# Designing a minibinder against a Bacteroidota DUF2141 protein

The target is a DUF2141 domain-containing protein from Bacteroidota, and the sequence used may be a single domain of it. Its binding site is a patch of β-strands bordered by loops.

Target sequence: MKQVVFVMMLGLMLVQSTMGQKKLEIVVSDLISDNGKVKLELRNNLDSVVRSFDLTIEHKVSRVKLDLLPLGTYFINYFHDANNNKKFDTNFLGIPQEGYGFSNNPEAKFGPPPMEKLLFKVGSDTTIVLKTYYW

Starting binder sequence: MSKEEERQMVEEKLREVRRIKRILFAEVKRLKKEAPGSEELRETRAILHIAIGQDLHLYMMLPFN

The two are predicted to dock like this:
């Protein structure tokens, strides 16, 4: 009887430890080439960096899977570092020459949207497909 | 230049670009109402387009610095 209660307690503790973390797949689409890398940041709703990635590109798509992601609210920004110089390149006027994007796929016609428009919730295992824009 | 100094310089530039962007955006709205099709509207929109691009560039530099 005490052994059964102990095993049930252990089972409940194991369930508890796995319920607060989820898998997130991020798919960056609509890249114009496979050259270079995608530089991507995942941030929480307190604007703290959770993860940063330098992703390879295959067939104009970059993919990354995250496991053990705490339940919560996040946002993403990224750019296509097409010449692999680790910078978001511009011309001499400061106009972007490389692809970029944000969570929730805003066109960003008037500049970077405020964070509240970028937030998405991770409440279950989730796949996010991002659209790349070019200036 | 240290990383913190670089970040502060980018942040200062970003604030200035956003100030200019807001002024230009308001001016474009005024000209669309008061002078549609004007050369002034066309020129102001071109400058606004540059300011928006600079905003995007500086924003992306902050997360990766």

The 65-residue binder meets the site mainly through its second helix, which runs from the target's Phe110 and Trp135, across Tyr100 and Phe102, to the strand bearing Glu41 and Arg43. Every structure and binding outcome here is computed, with nothing measured experimentally. Each design mutates the baseline, meaning the best binder so far, and is compared with it.

## L62T

L62T is predicted to be neutral. The binder's Leu62, on the second helix, only grazes the target's Arg43, and threonine makes no lasting contact, so there seems little to lose. The baseline stays.

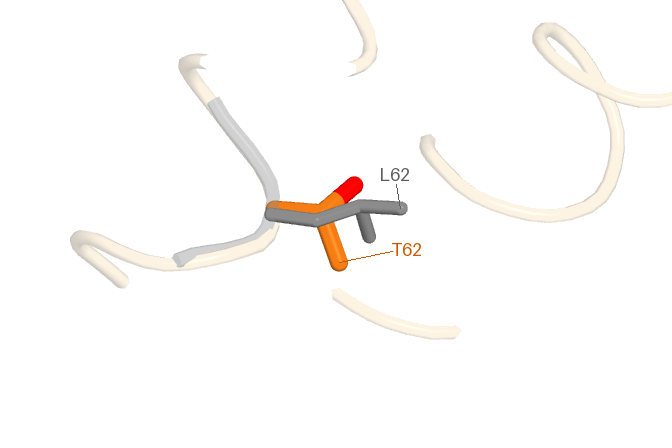
L62T, with no target residue near enough to draw; close-ups show the old side chain in gray, the new one in orange and target residues in blue. Only one of the repeated predictions is pictured each time, with dashes for its possible hydrogen bonds; the text counts only contacts that most of the models share.

## L62A

With L62A, predicted binding is essentially unchanged. Alanine brushes the target's Arg43 much as leucine does, while the binder's Leu56 shifts from the target's Gly111 and Pro112 to Pro96. The larger side chain appears dispensable, but the mutation is not kept.

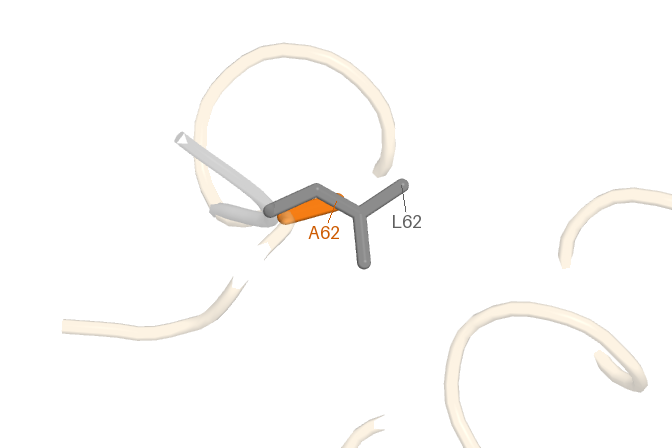
L62A, with no target residue within drawing range.

## M60F

M60F is predicted to bind about as well as the baseline. The binder's Met60 lies against the target's Asn77, Tyr78, Phe88 and Phe102. Phenylalanine keeps these neighbors and reaches Phe79 and Tyr100 too. A ring suits this aromatic pocket, yet the broader contact brings no clear advantage, and methionine stays.

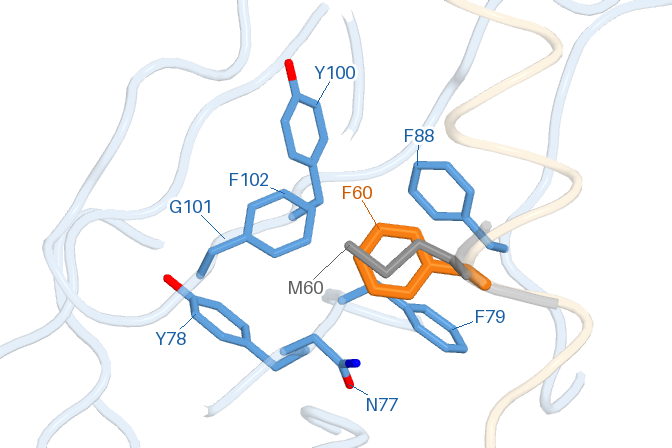
M60F among the target's Asn77, Tyr78, Phe79, Phe88, Tyr100 and Phe102.

## F25L

F25L, in the first helix, has a neutral predicted effect. Both side chains rest on the target's Phe110, suggesting that this hydrophobic contact does not need an aromatic partner. The baseline retains phenylalanine.

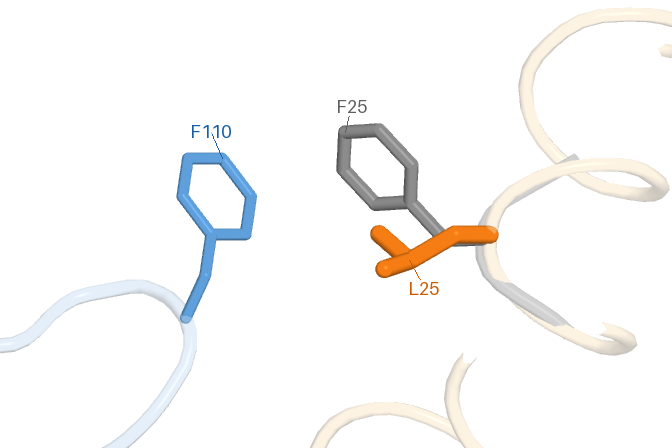
F25L beside the target's Phe110.

## I52Y

I52Y is predicted to boost binding. Like isoleucine, the binder's Tyr52 sits against the target's Phe110 and Trp135, and its broad ring may fit these aromatics better. The gain comes even though the binder's Lys21 loses its hydrogen bond to the Phe110 backbone and its Phe25 no longer leans on that residue. This design becomes the baseline.

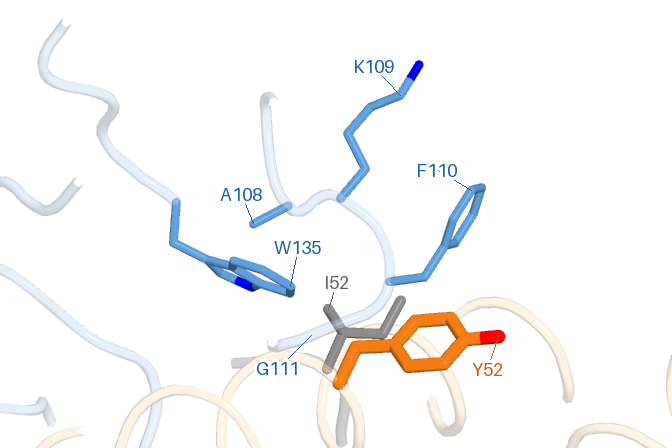
I52Y with the target's Lys109, Phe110, Gly111 and Trp135.

## G53A

G53A is a better predicted binder. The binder's Gly53 hardly reaches the target's Gly94, Pro96 and Trp135, whereas alanine nestles against Ile95 and Trp135. The binder's Ile50 meanwhile lets go of Ile95. The added methyl plausibly fills a small hydrophobic gap, and alanine also favors a helix more than glycine does. The mutation is carried forward.

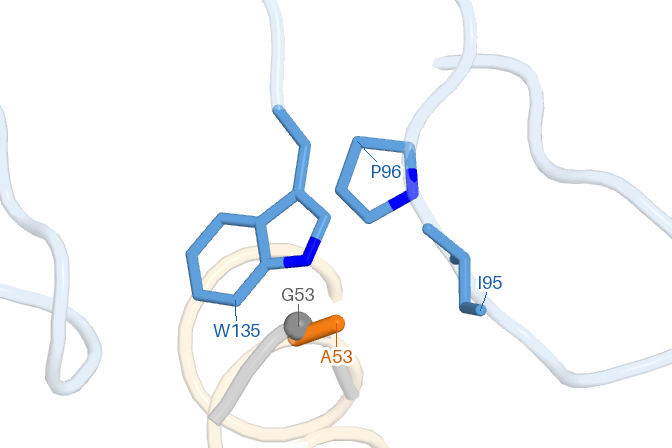
G53A near the target's Ile95, Pro96 and Trp135.

## F64Y

F64Y is predicted to be strongly deleterious. In this baseline the binder's Phe64, near the end of the second helix, rests on the target's Glu41, while tyrosine lies against Lys39 and Phe79 instead. The hydroxyl may be hard to accommodate here, although the contacts alone do not explain so large a loss. Phenylalanine stays.

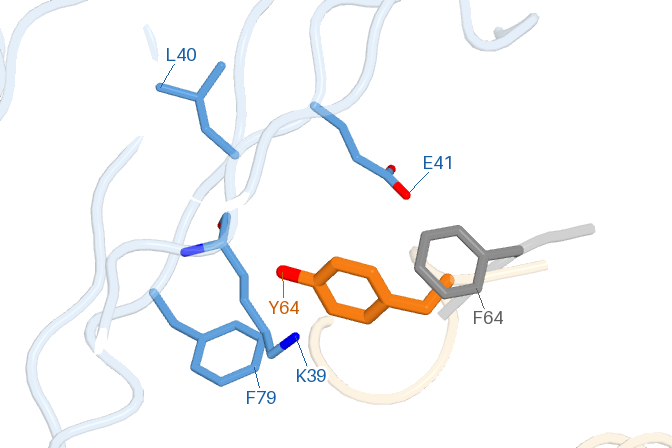
F64Y with the target's Lys39, Leu40, Glu41 and Phe79, the old binder laid onto the new pose.

## M61Q

M61Q makes no appreciable difference to predicted binding. The binder's Met61 lies along the target's Lys87 and Phe88, and glutamine trades that packing for a hydrogen bond to the Phe88 backbone. The two interactions may be of similar worth, and the baseline stands.

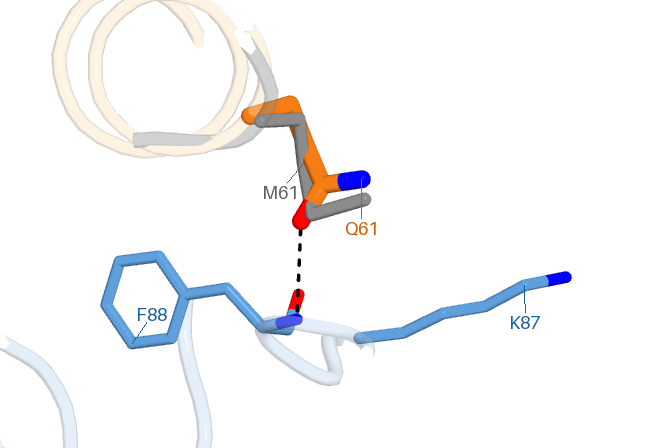
M61Q next to the target's Lys87 and Phe88.

## P63R

P63R is predicted to bind more tightly. The binder's Pro63 only skims the target's Glu41 and Arg43. Arginine lies against Arg43, despite their like charges, and forms a salt bridge with the target's Asp47. The binder's Tyr59 also gains a hydrogen bond to the target's Asn77, and its Phe64 now touches that residue. The benefit could come from the new contacts or from relieving the helix end of proline's constraints. This is the new baseline.

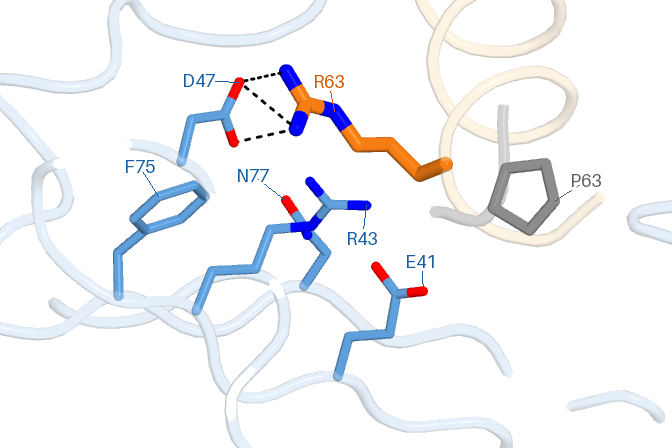
P63R facing the target's Glu41, Arg43, Asp47, Phe75 and Asn77.

## Y59W

For Y59W, the prediction is neutral. Tryptophan covers the same target residues as the binder's Tyr59, namely Asn77, Phe102 and Pro112, but gives up the hydrogen bond to Asn77. Aromatic coverage seems to matter more than that bond. Tyrosine is retained.

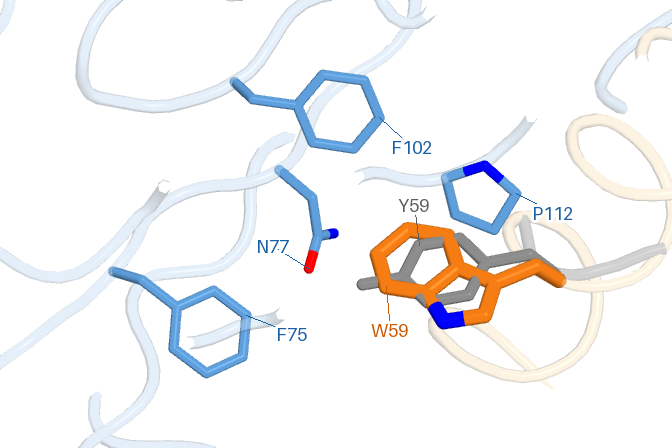
Y59W against the target's Phe75, Asn77, Phe102 and Pro112.

## R63N

R63N is predicted to bind about as tightly as the baseline. Asparagine loses the salt bridge to the target's Asp47 but still lies against its Arg43, adding a hydrogen bond through the binder's backbone and removing the like-charge pairing. A positive charge therefore looks optional, and the earlier gain may owe more to replacing proline. Arginine stays.

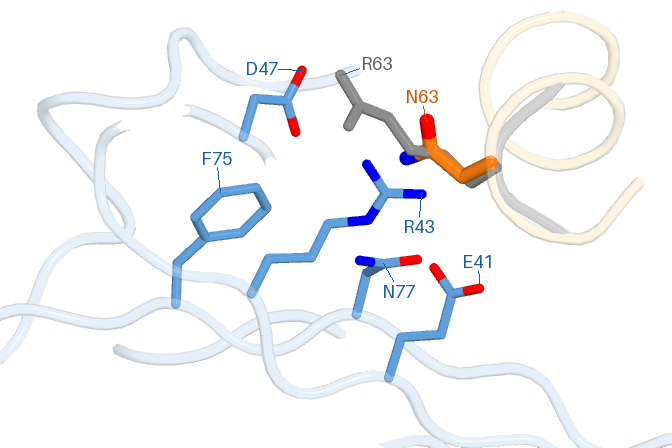
R63N with the target's Glu41, Arg43, Asp47, Phe75 and Asn77.

## M60F on the updated baseline

M60F, now alongside I52Y+G53A+P63R, is predicted to be neutral. Methionine here touches the target's Asn77, Phe88 and Phe102, and the ring adds Tyr78, Phe79 and Tyr100. Once again, filling more of the pocket yields no evident gain, and the mutation is dropped.

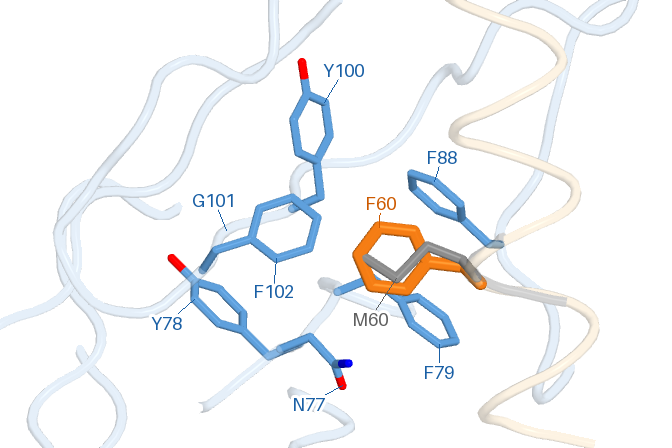
M60F on the updated baseline, among the target's Asn77, Tyr78, Phe79, Phe88, Tyr100 and Phe102.

## K21I+R63K

K21I+R63K is predicted to be beneficial. In the first helix, Lys21 by now only brushes the target's Phe110, and isoleucine has no persistent target contact. The binder's Lys63 preserves arginine's salt bridge to the target's Asp47 and its contact with the like-charged Arg43, and adds a backbone hydrogen bond to Arg43. Asn63 made that bond without a gain, so it is not a sufficient explanation. Neither mutation is tested alone, which leaves the credit unassigned. Both enter the baseline.

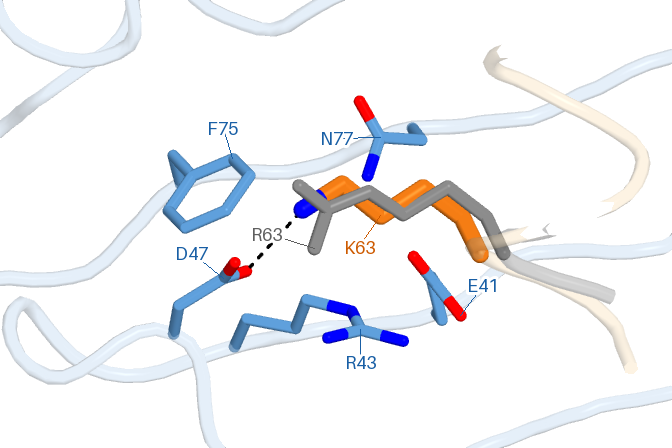
R63K with the target's Glu41, Arg43, Asp47, Phe75 and Asn77.

## Y52F+L56A

Y52F+L56A is predicted to diminish binding sharply. The binder's Phe52 keeps tyrosine's contacts with the target's Phe110 and Trp135 and adds Gly111 and Pro112. The binder's Leu56 sits among the target's Pro96, Tyr100, Phe102, Pro112 and Trp135, of which alanine reaches only Tyr100. A cavity in this hydrophobic center is the likelier cause, though the loss of the hydroxyl at position 52 cannot be excluded. Neither mutation is kept.

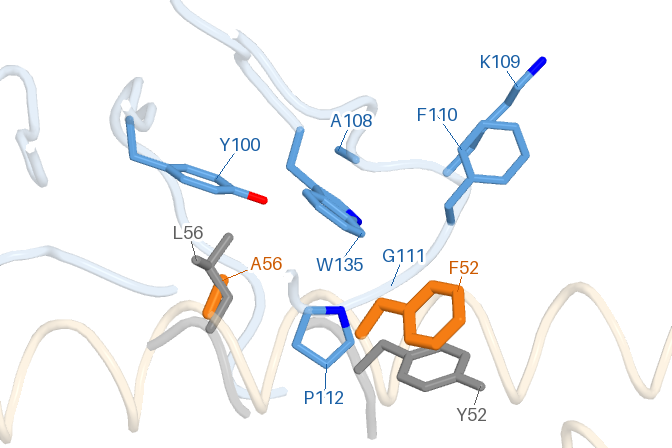
Y52F+L56A with the target's Tyr100, Phe110, Gly111, Pro112 and Trp135.

## M60H

M60H is a far poorer predicted binder. The binder's Met60 rests on the target's Phe88 and Phe102, but the histidine variant cannot be placed reliably, so its contacts are unknown. Since phenylalanine is tolerated here, polarity is a more plausible problem than ring size. Methionine remains.

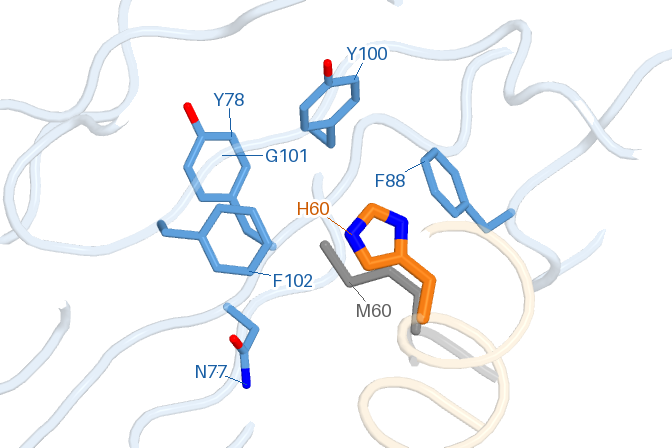
M60H near the target's Asn77, Tyr78, Phe88, Tyr100 and Phe102, the variant laid onto the earlier design's pose.

## L62Y

L62Y leaves predicted binding much as it is. Leucine's glancing contact with the target's Arg43 disappears, and tyrosine finds no stable partner. The binder's His57 regains its packing and hydrogen bond with the target's Phe88, to no clear effect. The baseline is unchanged.

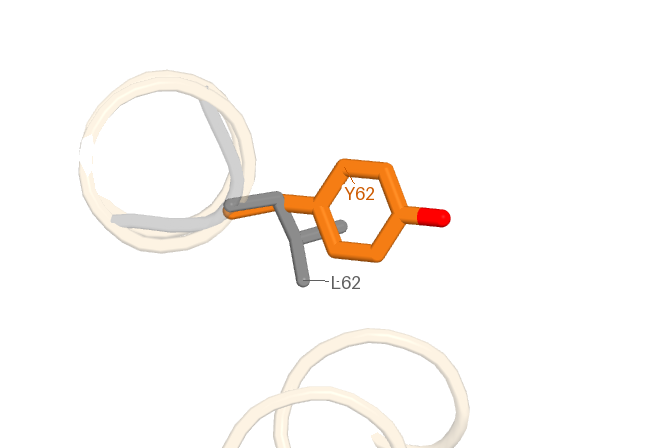
L62Y, with no target residue close enough to show.

## The final design: K21I+I52Y+G53A+P63K

The best design overall carries K21I+I52Y+G53A+P63K. It is predicted to bind far better than the starting binder, and its interface is modelled with confidence.

Final binder sequence: MSKEEERQMVEEKLREVRRIIRILFAEVKRLKKEAPGSEELRETRAILHIAYAQDLHLYMMLKFN

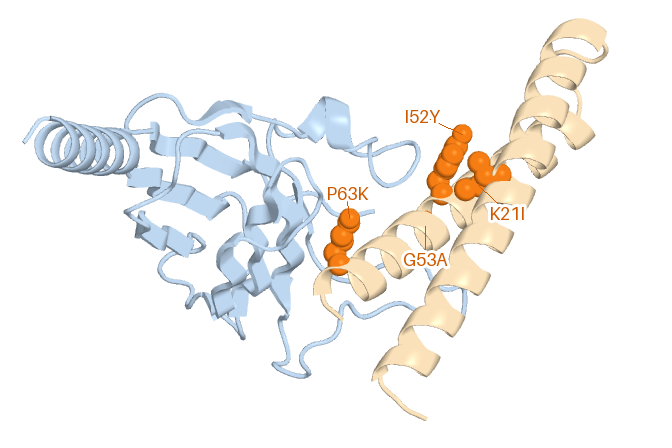
The final complex, with the target in pale blue, the binder in pale orange and side chains that differ from the start as orange spheres.

## What the target wants from a binder

The predictions favor a helix with a hydrophobic face laid across the target's aromatic patch. At its center, binder position 56 appears to need leucine-like bulk against the target's Tyr100, Phe102 and Trp135. Position 60 takes methionine or phenylalanine against Phe88 and Phe102, and position 59 takes tyrosine or tryptophan over Asn77 and Pro112.

Toward one end, the binder does better with tyrosine at 52, against the target's Phe110 and Trp135, and alanine at 53, against Ile95 and Trp135. The binder's His49 and Gln54 hydrogen-bond to the target's Trp135 and Leu93 backbone respectively, but neither is varied. At the other end, the predictions favor phenylalanine at 64 over the target's strands, and a polar residue in place of proline at 63, beside its Arg43. Lysine, paired with K21I, does best there.

Binder positions 25, 61 and 62 tolerate the replacements tried but offer no predicted gain. The changes to avoid are histidine at 60, tyrosine at 64 and, most likely, shrinking Leu56.